User: Which surface of this CBS domain-containing protein does the 81-residue minibinder cover?

Target: MPNVNVREMKAADLMRKGVETIASGATAADALRKMRQAKVSSLIVDRRNKDDAYGLLTKADIVTKVIEAGPKRRNLSGTKVFQIMSKPLITVPPGLAAKYCIRVMKKAGVSRVPVFDGKQIVGILSVSDIFNRS

Starting binder: MKEYYDADKVIEELKEFLEKNPDKFNRQQKQSLIRVLKIAQSNKTEDGKKYVDGDDLKDILDQILKSSEELRKYMFKKLFK

Predicted starting complex, target first:
């Protein structure tokens, strides 16, 4: 392959296609189970309706907000995803160049961003995906 | 020769269009457009005002507004006379 300028490659070209989702009313235990079964470290939290925004739940969220908090304050089966998720979800469009996606991730303090085509989330772009192509 | 644009005006023009066209964009689209534009543009500050690099701005607007030619034309007309 000729030299590829990864900075100008688009989010859609670099992303991992497909996403794993979870309902906002599911439990943290459900979320962990799904993460293990699907071999992912994050889940997209579905919108309740079209007037709502997507959320993001990571293993780190569960560790810091449920496990670290201790069973007297929270437990996995008694904690709902909406109580610990990040919302609204920052996303990038499929046509945004990697250089801007990196800028977005850096300034937002995140290592990955979902790719949203205006109708649905079609993939997740990570710093690792961009790095592995550079 | 780099041109610089008022970063707040850029965001205000986008917000104005989105508010006047509430049925054309869902909540996730509106929040993503505003936040991506706000974060991705390169800024400098002079005399307490924020400015964005015009080359970056045009490039970002082309890429984030590709699916809405009407909004793209509006933003380019308002910002780049």
């Amino acid at each position: 392959m000729p030299n590829v300028n990864v900075r100008e490659m688009k989010a859609a070209d670099l992303m991992r296609k497909g996403v794993e989702t979870i309902a906002s009313g599911a439990t943290a235990a459900d979320a962990l189970r799904k993460m293990r079964q699907a071999k992912v470290s994050s889940l997209i939290v579905d919108r309740r309706n079209k007037d709502d925004a997507y959320g993001l739940l990571t293993k780190a969220d569960i560790v810091t907000k449920v496990i670290e908090a201790g069973p007297k304050r929270r437990n996995l089966s008694g904690t709902k995803v909406f109580q610990i998720m990040s919302k609204p979800l920052i996303t990038v469009p499929p046509g945004l160049a990697a250089k801007y996606c990196i800028r977005v991730m850096k300034k937002a303090g995140v290592s990955r961003v979902p790719v949203f085509d205006g109708k649905q989330i079609v993939g997740i772009l990570s710093v690792s995906d961009i790095f592995n192509r550079s | 020769m780099k041109e610089y644009y008022d970063a707040d005006k850029v965001i205000e023009e986008l917000k104005e269009f989105l508010e006047k066209n509430p049925d054309k964009f869902n909540r996730q689209q509106k929040q993503s457009l505003i936040r991506v534009l706000k974060i991705a543009q390169s800024n400098k500050t002079e005399d307490g005002k924020k400015y964005v690099d015009g080359d970056d701005l045009k490039d970002i607007l082309d890429q984030i507004l590709k699916s809405s030619e009407e909004l793209r034309k509006y933003m380019f007309k308002k910002l780049f006379k």

Reply: It covers a target helix running from Lys99 to Ala108, the stretch from Pro88 to Ala97 before it, a strand at Phe116 and an acidic loop around Asp52. The binder mainly uses its second and third helices. All structures and binding changes here are computed predictions, not measurements.

User: With the starting binder as the reference, does mutating Arg27 to Leu and Gln28 to Val lose affinity?

Reply: No, predicted affinity is preserved. In the second helix, Leu27 gives up a salt bridge to target Asp52 but lies against Asp51, Asp52 and Ala53. Val28 still touches target Tyr54 and Phe116 but cannot make glutamine's hydrogen bonds to the backbone of Tyr54 and Leu89. Neither mutation is kept.

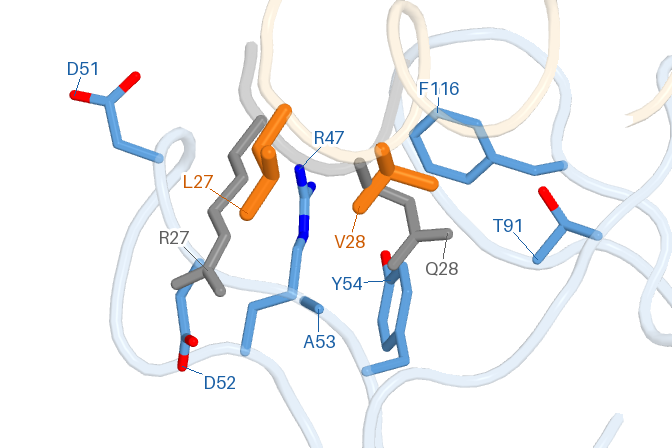
Arg27 to Leu and Gln28 to Val near target Asp52, Tyr54 and Phe116, with old side chains gray, new ones orange and target residues blue. The close-ups each come from a single predicted structure, whose polar contacts are dashed; some don't hold up in repeat predictions, and the text doesn't count them.

User: I need a binder at least as good as the reference. Does Glu70 to Asp clear that bar?

Reply: No, it is predicted to fall short. Neither side chain, in the fourth helix, makes a lasting target contact. Binder Val36 loses touch with target Val92, and binder Ile39 loses its backbone hydrogen bond to Lys107, but the contacts don't explain this distant effect.

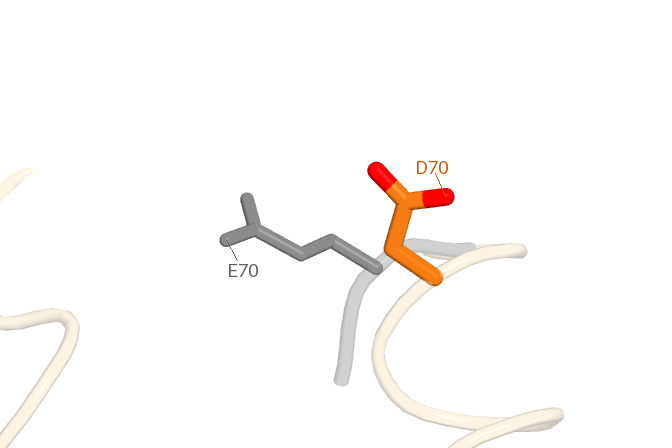
Glu70 to Asp, with no target residue near enough to draw.

User: Were the binder to carry Arg27 to Leu alone, how would it fare?

Reply: Likely better, and this design becomes the reference. Leucine stays against target Asp51 and Asp52 without the salt bridge, so nonpolar contact may matter more here than charge pairing. It also suggests that Val28 offset this gain earlier.

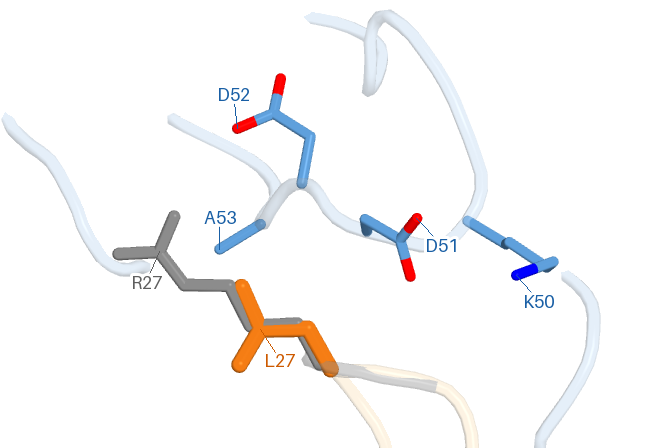
Arg27 to Leu beside target Lys50, Asp51, Asp52 and Ala53.

User: Claim: a design with Gln28 to Glu and Ile60 to Tyr binds about as well as the reference. True or false?

Reply: False; it is predicted to bind far worse, with no reliable placement on the target. Glutamate lacks the amide hydrogens Gln28 can donate to the target backbone, and tyrosine adds bulk where Ile60 meets target Tyr100. Either could be responsible.

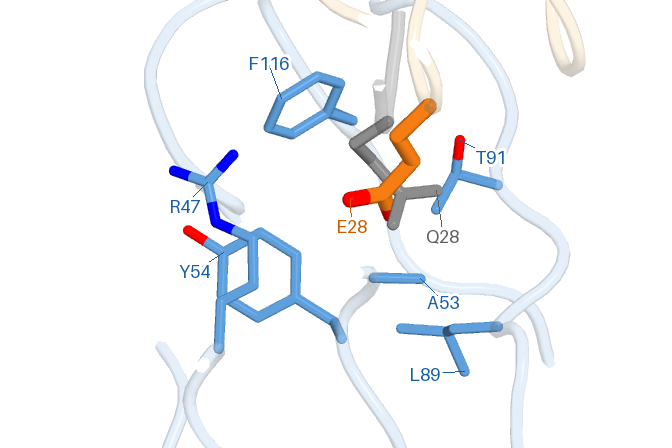
Gln28 to Glu near target Tyr54, Leu89 and Phe116.

User: Does Ile60 to Leu cost affinity?

Reply: No, affinity holds in the prediction. Both side chains rest against target Tyr100 from the third helix, so either similarly sized hydrocarbon seems to serve. Ile60 stays.

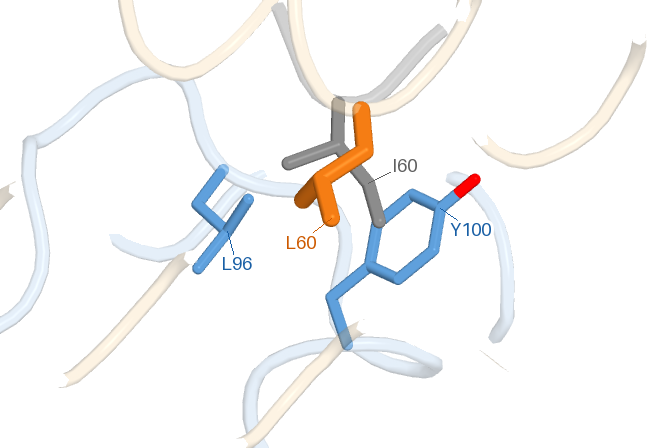
Ile60 to Leu near target Leu96 and Tyr100.

User: Is Arg35 to Asn at least as good as the reference?

Reply: Yes, a predicted match. Arginine lies along target Ile90, which the shorter asparagine only grazes, while binder Leu27 gains contact with target Ala53. The Ile90 contact may be dispensable, but Arg35 stays.

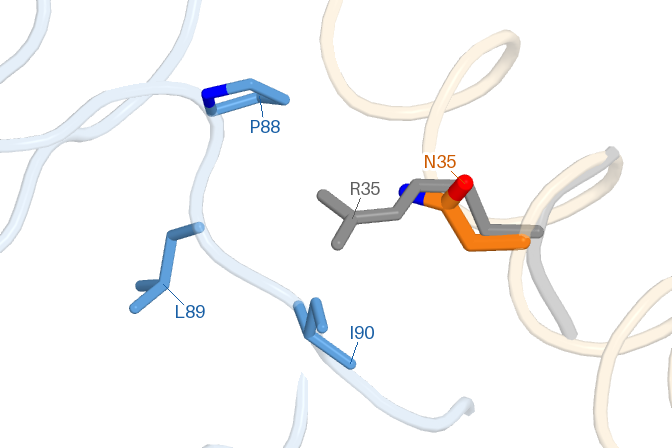
Arg35 to Asn near target Pro88, Leu89 and Ile90.

User: How would the binder fare with Gln28 to Lys?

Reply: Likely far worse than the reference, and its position on the target becomes uncertain. A longer, charged side chain probably cannot reproduce the amide's hydrogen bonds to the backbone of target Tyr54 and Leu89.

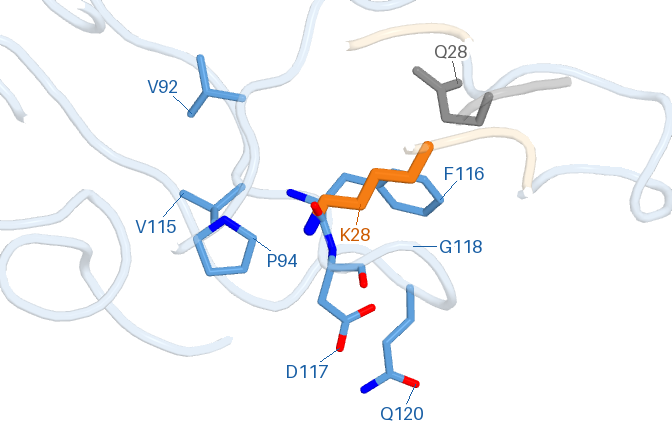
Gln28 to Lys, laid onto the earlier design's pose, near target Val92, Phe116 and Gly118.

User: True or false: the Asp56 to Tyr design and the reference bind about equally.

Reply: False; predicted binding is far worse. In the third helix, tyrosine trades a salt bridge with target Arg103 for contact with Tyr100. Binder Asp59 also loses its salt bridge to target Lys99 and hydrogen bond to Tyr100. Binder Ile39 and Ala40 gain contacts, but these apparently cannot replace the charge pairs.

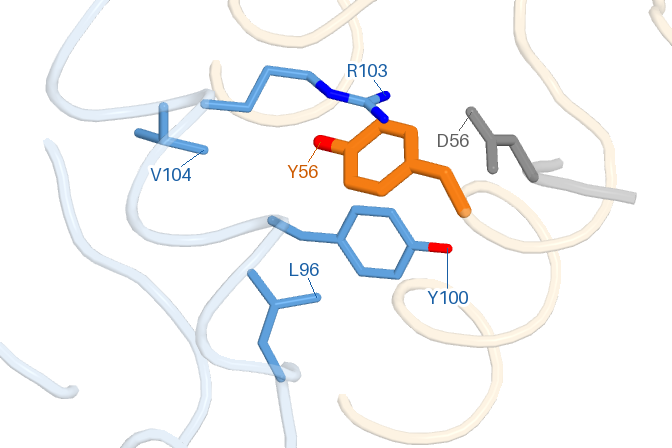
Asp56 to Tyr near target Tyr100 and Arg103.

User: Is affinity lost with Arg35 to Ile plus Asp59 to Tyr?

Reply: Yes, the predicted loss is large. Ile35 still touches target Ile90. Tyr59 rests on target Leu96, Ala97 and Tyr100 and hydrogen-bonds to the backbone of Gly95 and Ala97, but the Lys99 salt bridge disappears. Binder Asn26 also loses its hydrogen bond to target Gly118. Since position 35 tolerates asparagine, Tyr59 is the likelier cause, though it isn't tested alone.

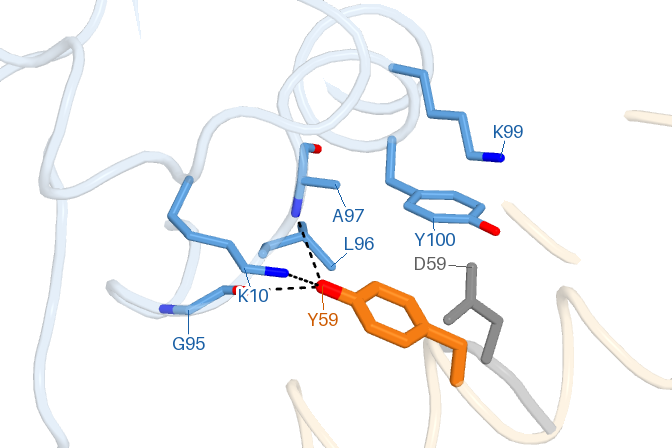
Asp59 to Tyr near target Ala97, Lys99 and Tyr100.

User: Does Leu27 to Gln meet the standard of the reference?

Reply: No, it falls far short in the prediction. Glutamine keeps contact with target Asp52 but loses Asp51. That fits a preference for nonpolar contact here, though so small a change hardly explains the size of the drop.

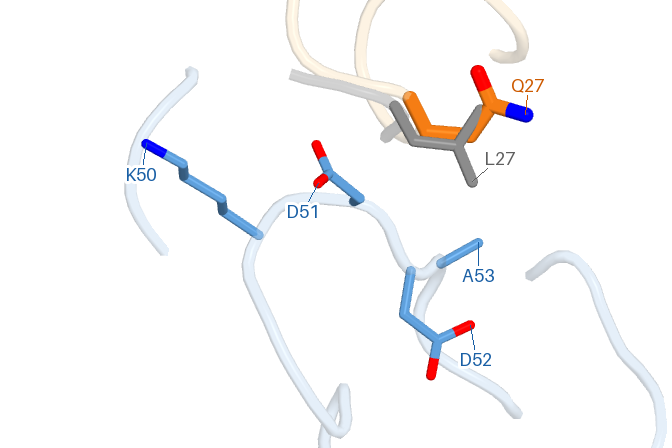
Leu27 to Gln beside target Asp51 and Asp52.

User: Suppose the binder carries Ser32 to Asp. How does it compare?

Reply: Likely on par with the reference. From the second helix, serine hydrogen-bonds to target Thr91. Aspartate does too, also nestling against that residue and bonding to its backbone, without evident benefit. Ser32 stays.

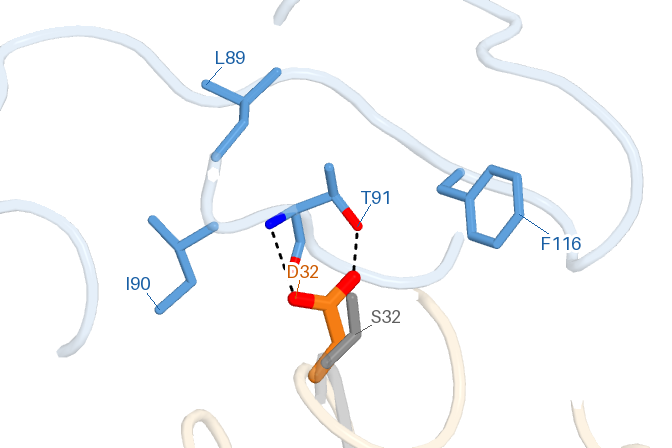
Ser32 to Asp near target Ile90 and Thr91.

User: Claim: Ile39 to Leu with Ser42 to Gln leaves binding about the same. True or false?

Reply: False; it is predicted to bind better and becomes the reference. Leu39 keeps the contacts with target Val104 and Lys107, though this model lacks the backbone hydrogen bond to Lys107. In the following loop, serine only brushes target Arg103, whereas the longer glutamine lies against it and forms a hydrogen bond. Binder Ala40 also meets target Tyr100. Gln42's reach is a plausible reason, but neither mutation is isolated.

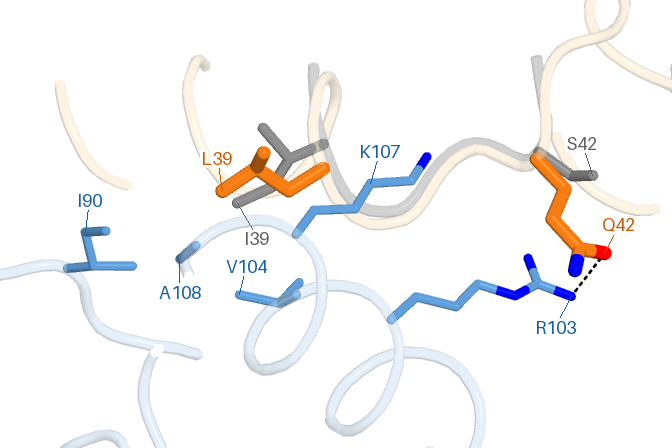
Ile39 to Leu and Ser42 to Gln near target Arg103, Val104 and Lys107.

User: Do Leu27 to Glu and Asp56 to Glu weaken binding?

Reply: Yes, predicted affinity drops sharply, and no dependable bound arrangement emerges. Glu27 would put negative charge beside target Asp51 and Asp52, where repulsion is plausible. Glu56 keeps the charge that pairs with target Arg103 but lengthens the side chain. Their effects can't be separated.

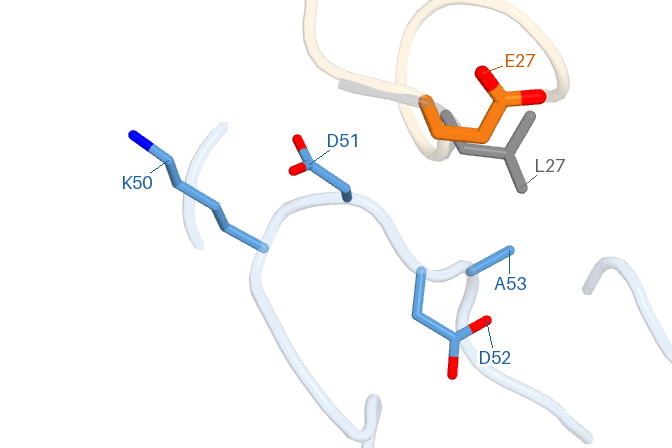
Leu27 to Glu beside target Lys50, Asp51 and Asp52.

User: On the present reference, does Ile60 to Leu clear the bar?

Reply: Yes, it is expected to match it. Contact with target Tyr100 persists, again suggesting either side chain fits. Binder Asn26, Gln63 and Ile64 lose contact with target Lys50, Leu96 and Pro93, respectively, at no apparent cost. Ile60 remains.

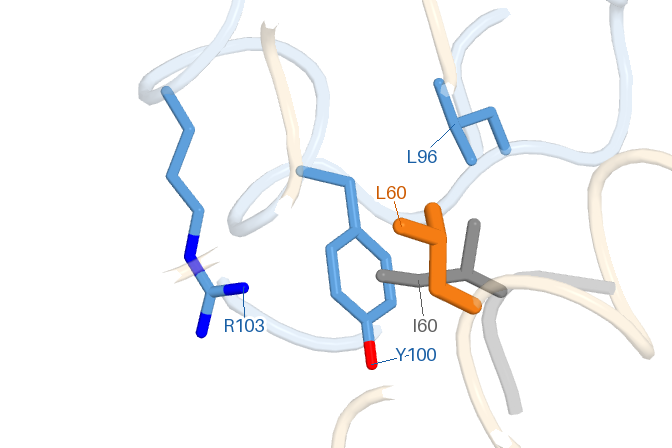
Ile60 to Leu near target Leu96, Tyr100 and Arg103.

User: How would Asn26 to Phe with Leu39 to Phe fare?

Reply: Likely worse than the reference. Phe26, in the loop before the second helix, still touches target Lys50 but loses the hydrogen bond to the Gly118 backbone, which binder Gln29 now makes. Phe39 adds target Ile90 and Ala108 to its contacts with Val104 and Lys107. Broader contact doesn't ensure a better fit, and either ring could be the problem.

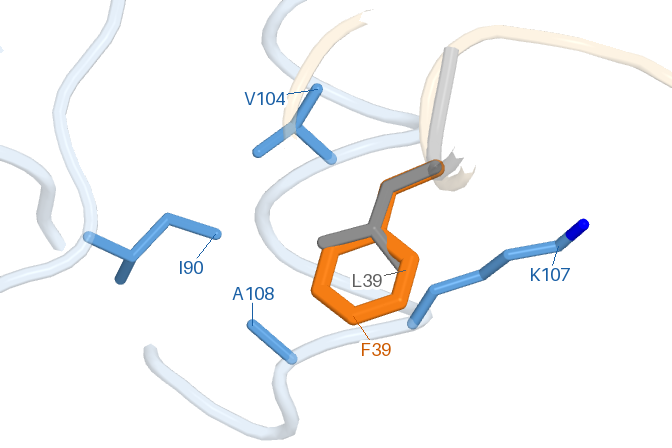
Leu39 to Phe among target Ile90, Val104, Lys107 and Ala108.

User: True or false: Ser32 to Glu binds about as well as the reference.

Reply: False; predicted binding improves, making this the reference. Glutamate keeps the hydrogen bond to target Thr91, adds one to the Val92 backbone and lies along Thr91, Val92 and Pro93. Binder Gln28 also bonds to Thr91, while binder Ile64 leaves Pro93. Aspartate brings no gain on the earlier reference, so reach probably matters more than charge alone.

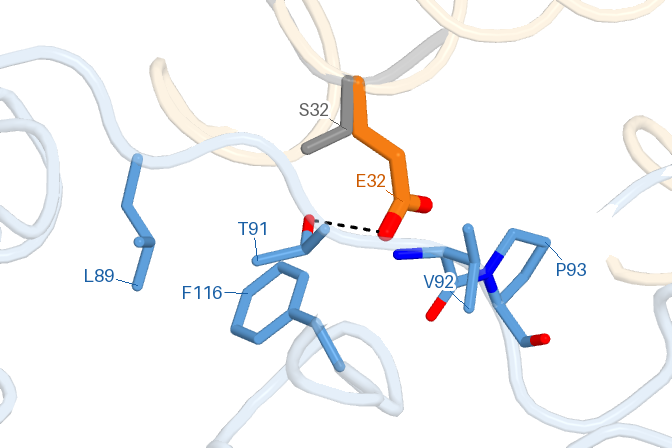
Ser32 to Glu near target Thr91, Val92 and Pro93.

User: Does the design with Gln28 to Met and Arg35 to Lys lose affinity?

Reply: Yes, a great deal is lost in the prediction, which finds no trustworthy binding position. Methionine cannot replace the amide's hydrogen bonds to target Tyr54, Leu89 and Thr91. Lysine may also disturb arginine's contact with target Ile90 and bond to the Pro88 backbone. Earlier designs point toward Met28, without isolating it.

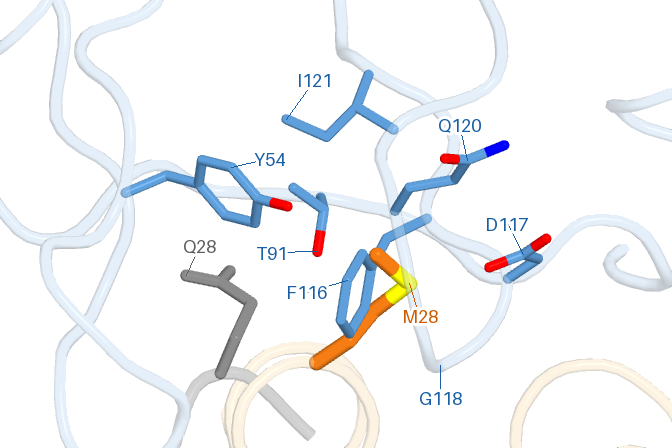
Gln28 to Met, laid onto the earlier design's pose, near target Tyr54, Thr91 and Phe116.

User: Which design is best overall?

Reply: The one carrying Arg27 to Leu, Ser32 to Glu, Ile39 to Leu and Ser42 to Gln. It is predicted to bind far better than the starting binder, with a confidently modelled interface.

Final binder: MKEYYDADKVIEELKEFLEKNPDKFNLQQKQELIRVLKLAQQNKTEDGKKYVDGDDLKDILDQILKSSEELRKYMFKKLFK

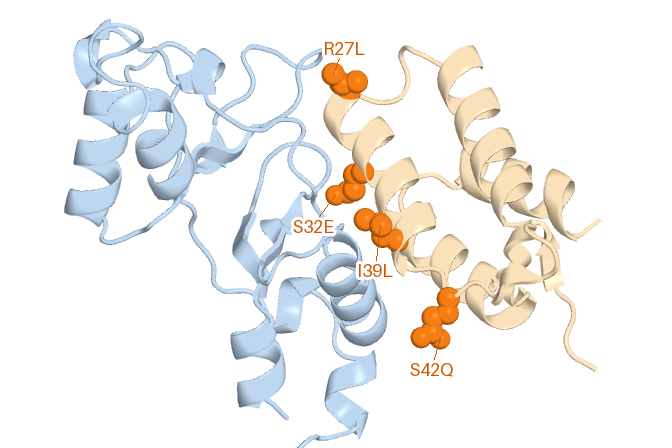
The whole final complex, target pale blue and binder pale orange, with side chains that differ from the start as orange spheres.

User: What does this target want from a binder?

Reply: The predictions favor binder Gln28 for hydrogen bonds to the backbone of target Tyr54 and Leu89, nonpolar Leu27 against the Asp51 loop, and Glu32 reaching Thr91 and Val92. Along the target helix, they favor binder Asp56 and Asp59 paired with Arg103 and Lys99, and Ile or Leu at 60 against Tyr100. Binder Leu39 against target Val104 and Lys107 and Gln42 against Arg103 are supported as a pair. Binder position 35 tolerates asparagine.

They disfavor replacing binder Gln28, placing glutamine at 27 or tyrosine at 56, and shortening Glu70. Glutamate at 27 or 56 and aromatic rings at 26, 39, 59 or 60 also warrant caution, though each is seen only alongside another mutation.